The starting design is a 91-residue minibinder that lays its first and third helices against dihydrofolate reductase from Fusobacteriaceae. All structures and effects on binding described here are inferred by computation, and none has been measured.

Target sequence: MISLIVAFDENRVIGKNNKLPWNIPEDMEKFKKATMGNIIIMGRNTFEGIGRPLPGRINIVITKDESFHYKGVEVFHSVEEALEEALKLGKEVFFIGGESIYRQVADLVDKFYISYIHGKYDGDSYFPEISLSNFQIIKEEIYDDFIYKEYEKNTLAL

Starting binder sequence: QSFEDDELDRKVAEELFREIYAEAVGEEPEGGETAAELLRRLARRGGLSRRARRELEDMLEVLENIVENSPDSPSIEFYEELVEEVRAVLQ

The two are predicted to dock like this:
């Protein structure tokens, strides 16, 4: 299963200077609960913003920098290479950003985990416009600071 | 930064084990019990469903990854204890 997890605000901001512009513990709990025991795939800039590999996940970083190495991180040079190897592991694969990665994988995703953050934050990275018309909402939770939704692809409609 | 991530990771791990316990037993655990205590109760109870056993096997793999790759974690003893307790349930 190929999944994408993202939080974005009312202007579709996902980050500023490689970090989240907000601090919302309940949203971070959703992220950790979804990804724990699974595979996370991210761009180099997102990894730098997180600062270390996340424990309890298989951490994959995509970069064209052939000199990049980090203990506890698997490194690949394209989305295609990373995904090919990740799918062999029999775990759910989560693309966790950033903007360039989301844009590259939008058409490959089977499941979306989306937090709709209330408000308009100053940011320099954005979630691309992606059609969810072939997906159905299977979970919705309403919090003070965000609305959480899970979308699954309509396989029966195919 | 590290402290916040580690605290949330532990909170998530505790929550996941409470969910596994509730599914295996058919009722929510009482408040105040740690994941390790719940796992000891599962070990004494026995009779895990195929689903509950698979979930514990998956979590054991996660815990073993944490212990191997984050030996300097402020919560390392917490994770090491959970490894031991899950193994006892699955034995």
């Amino acid at each position: 299963m190929i999944s994408l997890i993202v939080a974005f605000d009312e202007n579709r901001v996902i980050g500023k200077n490689n970090k989240l512009p907000w601090n919302i513990p309940e949203d971070m709990e959703k992220f950790k609960k979804a990804t724990m025991g699974n595979i996370i795939i991210m761009g180099r800039n997102t990894f730098e913003g997180i600062g270390r590999p996340l424990p309890g996940r298989i951490n994959i970083v995509i970069t064209k920098d052939e000199s990049f190495h980090y203990k506890g991180v698997e490194v690949f040079h394209s989305v295609e290479e990373a995904l090919e190897e990740a799918l062999k592991l029999g775990k759910e694969v989560f693309f966790i950003g950033g903007e360039s990665i989301y844009r590259q994988v939008a058409d490959l995703v089977d499941k979306f985990y989306i937090s709709y953050i209330h408000g308009k934050y100053d940011g320099d990275s954005y979630f691309p416009e992606i059609s969810l018309s072939n997906f159905q909402i299977i979970k919705e939770e309403i919090y003070d600071d965000f609305i959480y939704k899970e979308y699954e692809k309509n396989t029966l409609a195919l | 930064q590290s402290f916040e991530d580690d605290e949330l990771d532990r909170k998530v791990a505790e929550e996941l084990f409470r969910e596994i316990y509730a599914e295996a037993v058919g009722e929510e655990p009482e408040g105040g019990e740690t994941a390790a205590e719940l796992l000891r109760r599962l070990a004494r109870r026995g009779g895990l469903s195929r689903r509950a056993r698979r979930e514990l096997e998956d979590m054991l793999e996660v815990l073993e990854n944490i212990v191997e790759n984050s030996p300097d974690s402020p919560s390392i003893e917490f994770y090491e204890e959970l490894v031991e307790e899950v193994r006892a349930v699955l034995q």

The binder's first helix meets a target helix bearing Met28, Glu29, Lys32 and Lys33, a surface that mixes nonpolar and charged side chains. Its third helix rests against target loops, around Met36, Gly37, Pro55 and Gly56. Each mutant below makes one replacement in the best design so far and is compared with that design. A replacement is carried forward only if the calculation favors it.

What happens when K11E reverses a charge on the first helix? The calculation disfavors it. The binder's Lys11 lies against the target's Glu29 and forms a salt bridge with it, an attraction between opposite charges. With glutamate there, the binder cannot be placed reliably on the target, probably because an attractive pair has become a repulsive one.

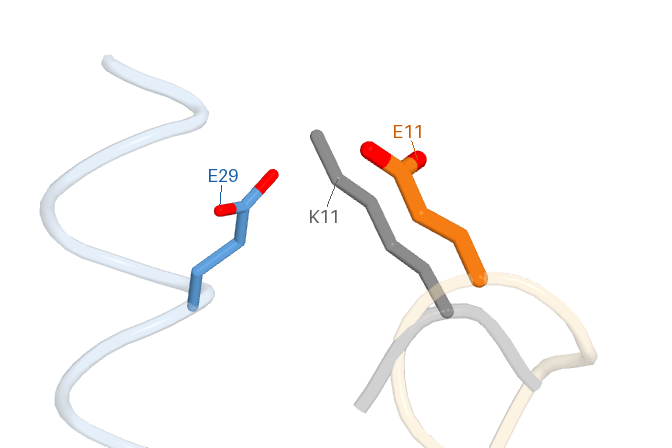
K11E near target Glu29, with the mutant laid onto the earlier pose, the old side chain in gray, the new one in orange and the target residue in blue. Dashes in these pictures mark polar contacts in a single prediction; the text follows the consensus of the predictions, so the two can differ.

How does S2E fare, in the loop at the binder's amino terminus? It comes out about even, so serine stays. Ser2 has no lasting contact with the target, whereas the glutamate reaches target Met28, and binder Val12 also picks up target Glu29. Added contacts evidently need not add up to a better design.

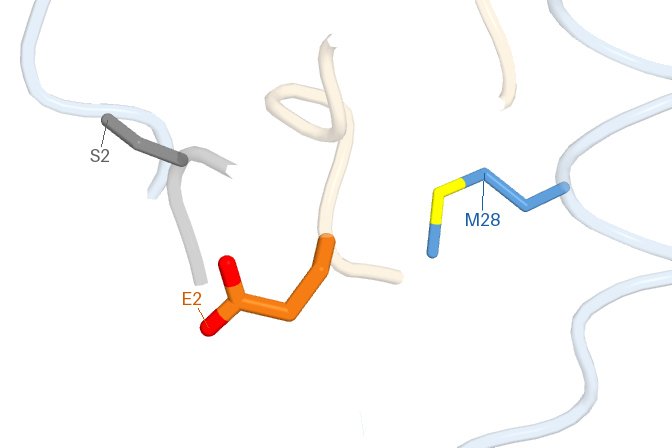
S2E beside target Met28, with the old binder laid onto the new pose.

What about L8D, on the first helix? This mutant is disfavored. Leu8 nestles among the target's Met28, Glu29 and Lys32, and the aspartate version has no dependable placement. Even charged residues have nonpolar stems that a leucine can cover. Aspartate likely gives up that cover while bringing a negative charge close to target Glu29.

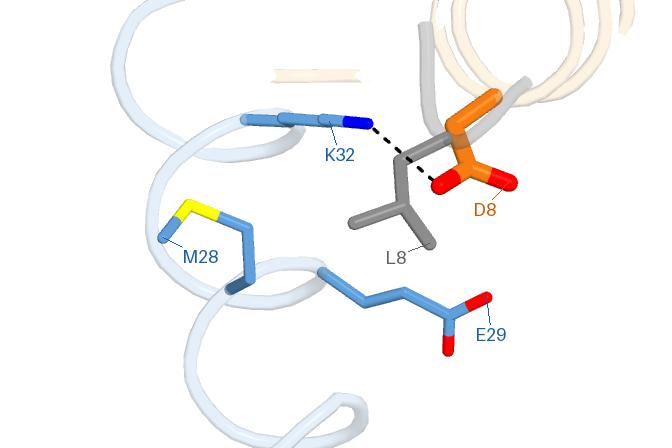
L8D among target Met28, Glu29 and Lys32.

On the third helix, what does V62Q do? The calculation again prefers the starting design. Val62 sits against the target's Met36, Gly37 and Gly56, but with glutamine the modelled complex becomes uncertain. Glycines let a neighbor come close to the backbone, so a compact nonpolar side chain plausibly fits better than a longer polar one.

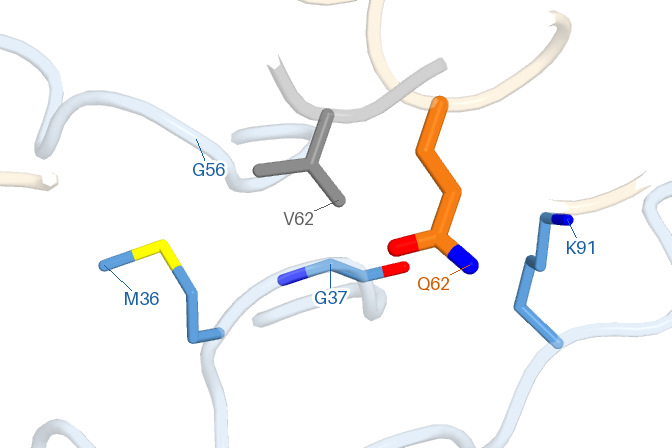
V62Q with target Met36, Gly37, Gly56 and Lys91.

What follows when D5W puts tryptophan in the amino-terminal loop? The replacement is disfavored. Asp5 only grazes the target's Lys32, yet the mutant finds no convincing position. So light a contact does not settle the cause, which could be the added bulk or the loss of a negative charge near that lysine.

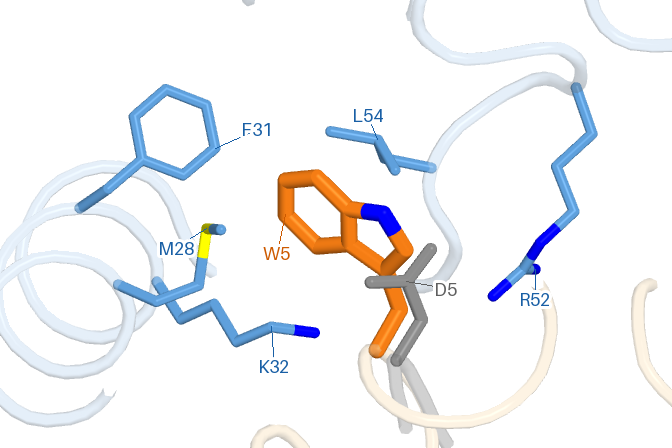
D5W with target Met28, Phe31, Lys32, Arg52 and Leu54.

How does the first helix take D9I? The calculation strongly disfavors it. Asp9 touches the target's Lys32 and Met36 and forms salt bridges with its Lys32 and Arg57. Isoleucine might suit the methionine, but it cannot pair with either positive charge, which is a likely reason that no trustworthy complex emerges.

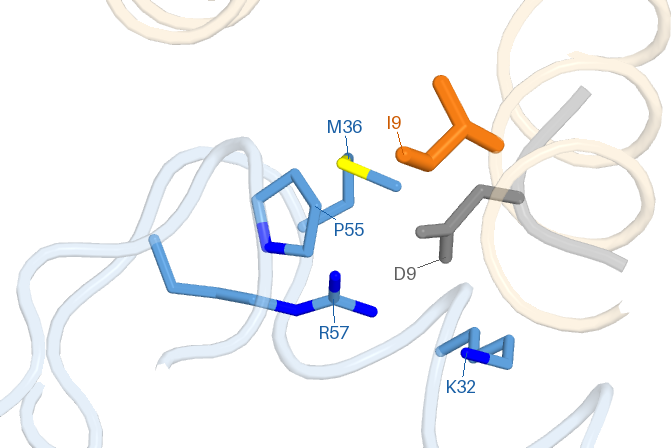
D9I laid onto the earlier pose, with target Lys32, Met36, Pro55 and Arg57.

What comes of S73L, in the loop after the third helix? It is favored, and this mutant becomes the best design so far. Ser73 makes no consistent contact, while leucine rests on the target's Pro55. A proline ring offers a nonpolar surface, and covering more of it probably extends the patch that binder Ile66 already occupies.

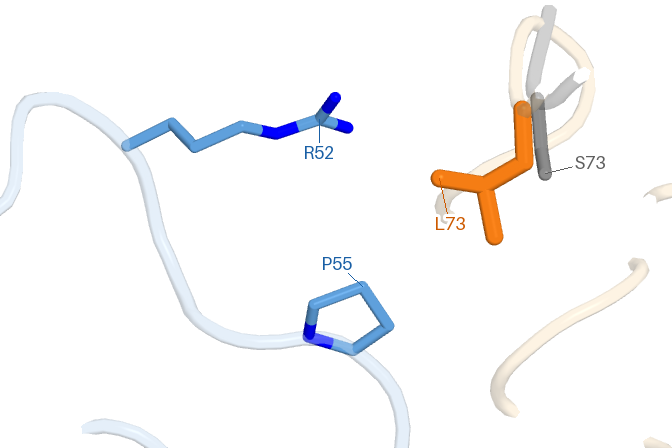
S73L with target Arg52 and Pro55.

With Leu73 in place, what is the effect of E19Y on the first helix? The calculation goes against it. Glu19 forms a salt bridge with the target's Lys33, whereas tyrosine finds no steady partner. Binder Leu16 also loses its contact with that lysine, and binder Glu15 sits near the like charge of target Glu29. The ring seems to offer nothing in exchange for the lost charge pair.

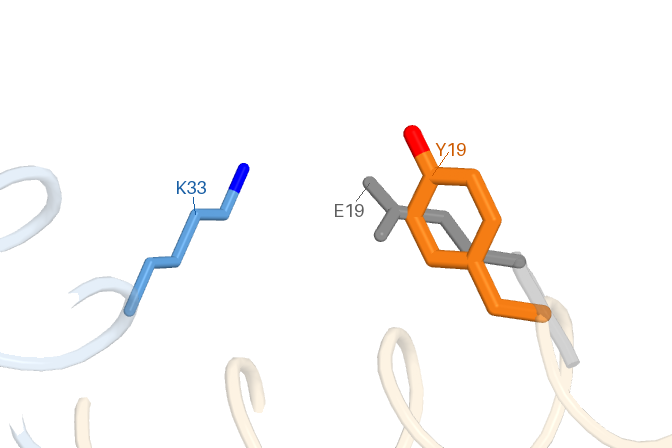
E19Y beside target Lys33.

How does tyrosine fare on the third helix, as N65Y? It is heavily disfavored. Asn65 just brushes the target's Gly56, and the mutant's position on the target is unresolved. There may be too little room for a large ring so near the target's backbone, although the original contact alone does not explain so large an effect.

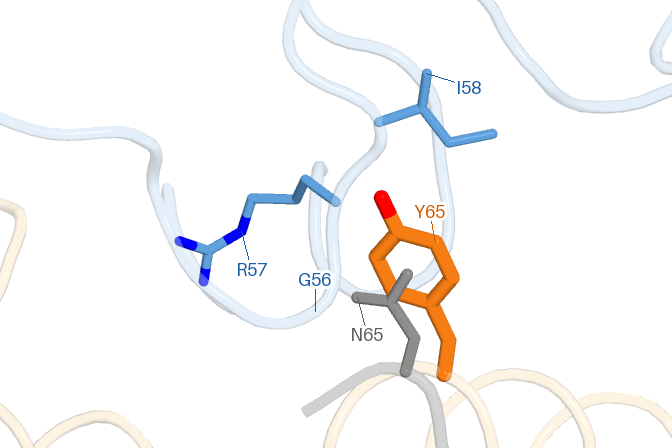
N65Y with target Gly56, Arg57 and Ile58.

One position along, what does I66V do by removing a single carbon? The shorter side chain is disfavored. Ile66 spans the target's Pro55 and Gly56, while valine reaches only the proline. Elsewhere, target Met36 loses binder Val62 and gains binder Asp9 and Val12, and binder Lys11 no longer lies snugly against target Glu29. Isoleucine's extra reach may help seat both helices.

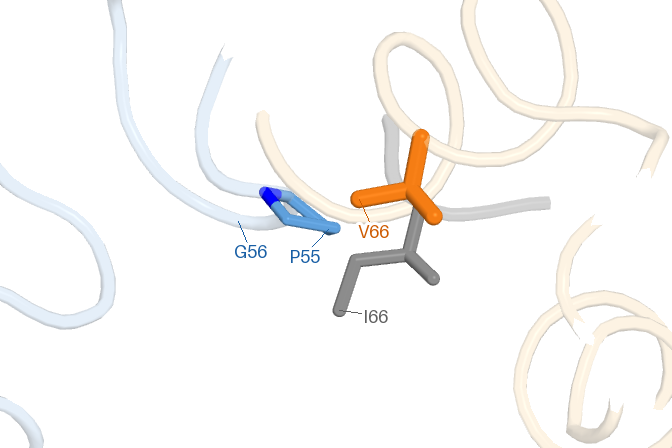
I66V beside target Pro55 and Gly56.

Back in the amino-terminal loop, what about D5F? The calculation disfavors it by a wide margin. In place of Asp5 and its glancing contact with target Lys32, phenylalanine leaves the binder without a reliable placement, as tryptophan does. Together these mutants suggest that the position prefers something small or acidic, though they cannot separate size from charge.

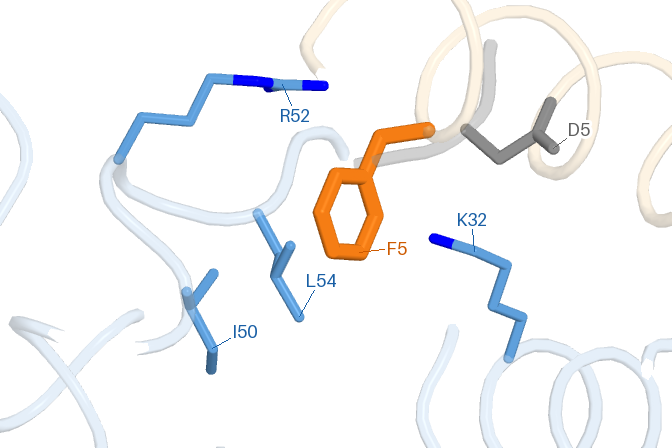
D5F with target Lys32, Ile50, Arg52 and Leu54.

What happens when A13V enlarges a side chain on the first helix? The calculation favors it, and Val13 joins Leu73 in the best design so far. Ala13 has no regular contact with the target, but valine reaches its Met36. Meanwhile, binder Glu15 loses close packing with target Lys33 and lies near target Glu29. The new nonpolar contact may outweigh those apparent costs.

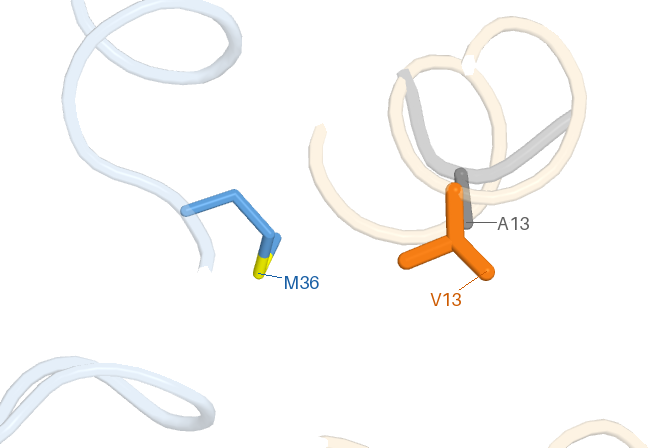
A13V beside target Met36.

How does D72Q turn out, next to the binder's Leu73? It is strongly disfavored. Asp72 forms a salt bridge with the target's Arg52, and with glutamine no clear arrangement of the complex is predicted. Glutamine can make hydrogen bonds but is neutral and longer, so the charge pair probably helps hold this loop against the target.

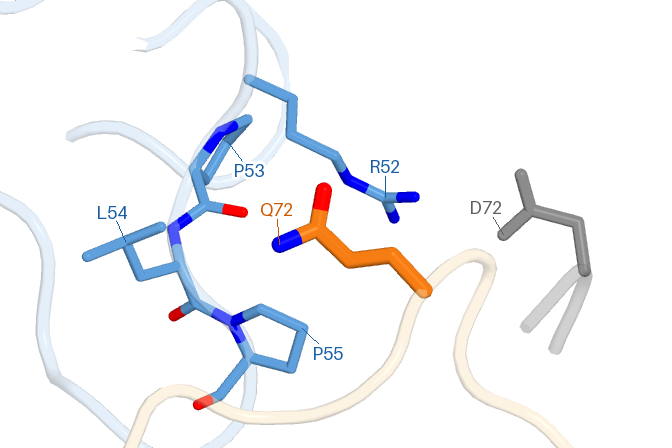
D72Q laid onto the earlier pose, with target Arg52, Pro53, Leu54 and Pro55.

What is the result of V12A, which shortens a side chain on the first helix? The calculation has no clear preference, and valine is kept. Alanine still touches the target's Lys32 and Lys33. Binder Asp5 gains a salt bridge to the former and binder Glu15 settles against the latter, while binder Phe3 loses target Leu20, Met28 and Phe31. These gains and losses may roughly cancel.

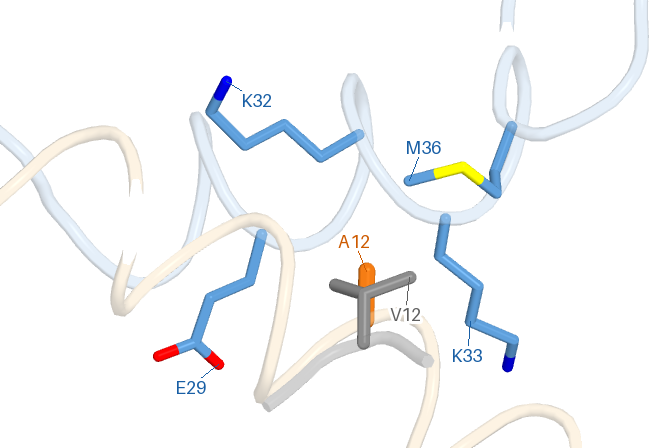
V12A with target Glu29, Lys32, Lys33 and Met36.

What if F3L trades one nonpolar residue for another in the amino-terminal loop? This mutant is sharply disfavored. Phe3 sits in a pocket lined by the target's Leu20, Met28, Phe31, Ile50 and Leu54, and its backbone makes a hydrogen bond to target Lys32. The leucine version cannot be positioned with confidence. Being nonpolar is apparently not enough, and the pocket may need the breadth of a flat ring.

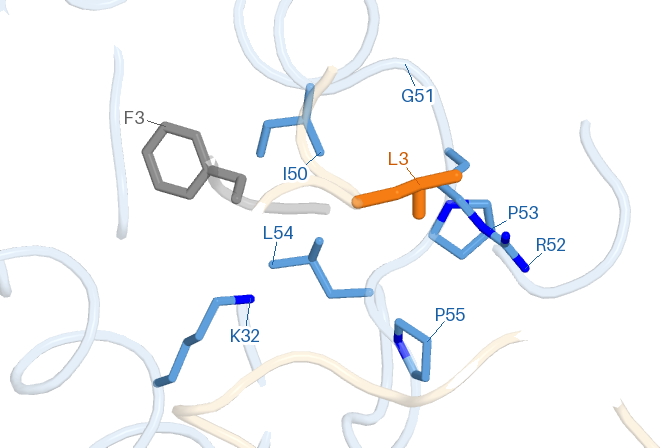
F3L laid onto the earlier pose, with target Lys32, Ile50, Arg52 and Leu54 among the residues drawn.

At the neighboring loop position, how does E4F fare? It is favored, so Phe4 is carried forward with Val13 and Leu73. Glu4 only skims the target's Lys32, Ile50, Arg52 and Leu54, whereas phenylalanine lies against its Arg52 and Pro55. An acid might seem the natural choice near positive charges, but this one forms no steady salt bridge. The ring probably makes better use of the broad arginine side chain and the proline.

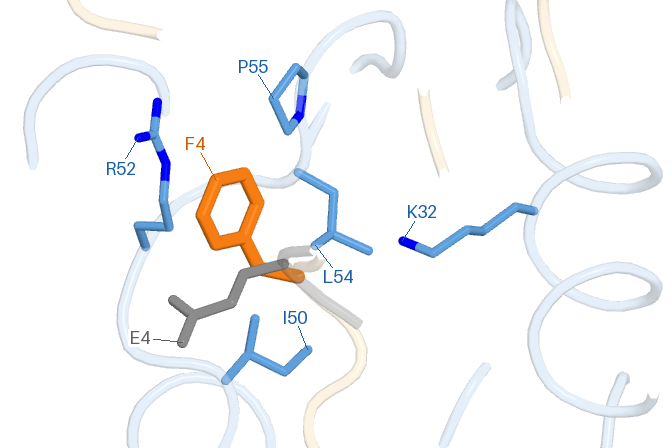
E4F with target Lys32, Ile50, Arg52, Leu54 and Pro55.

What does V12M do by lengthening a side chain on the first helix? The calculation comes down heavily against it. Val12 contacts the target's Glu29, Lys32 and Lys33, and methionine keeps the lysines but exchanges the glutamate for target Met36. Binder Asp9 and Leu16 both lose that Met36, and binder Lys11 loses its packing against target Glu29. Since alanine is tolerated here in an earlier design, the trouble may be a long side chain displacing its neighbors.

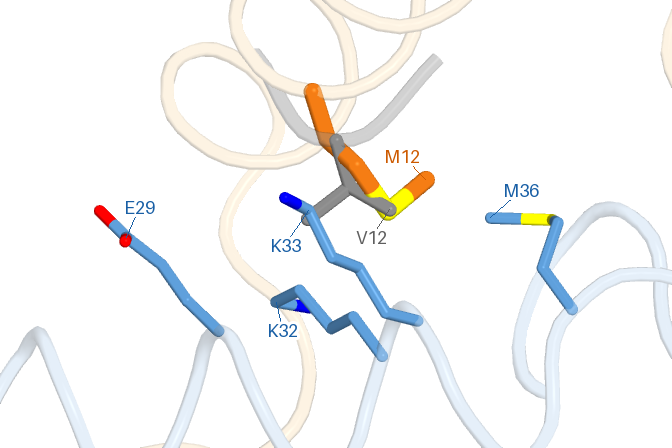
V12M with target Glu29, Lys32, Lys33 and Met36.

The best design overall combines E4F, A13V and S73L, and the calculation favors it greatly over the start.

Its sequence is: QSFFDDELDRKVVEELFREIYAEAVGEEPEGGETAAELLRRLARRGGLSRRARRELEDMLEVLENIVENSPDLPSIEFYEELVEEVRAVLQ

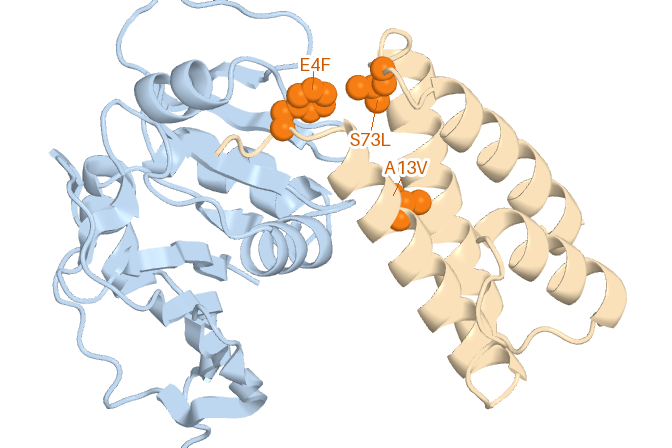
The whole final complex, with the target in pale blue, the binder in pale orange and the side chains that differ from the start as orange spheres.

Against this target, the predictions favor nonpolar side chains sized to their sites. On the binder, that means an aromatic ring at position 3 for the pocket around target Phe31, leucine at 8 beside target Met28, and a compact valine at 62 against target Met36. Binder Phe4, Ile66 and Leu73 converge on the target's Pro55. Valine is also preferred to alanine at binder position 13, although its contact with target Met36 is not a steady feature of the final complex, so the reason remains uncertain.

The predictions also favor matching the target's charges: binder Asp9 with target Lys32 and Arg57, binder Lys11 with target Glu29, binder Glu19 with target Lys33, and binder Asp72 with target Arg52. They argue against removing or reversing those charges, putting polar residues at binder positions 8 or 62, shrinking the side chains at 3 or 66, lengthening the one at 12, or adding large rings at 5 or 65.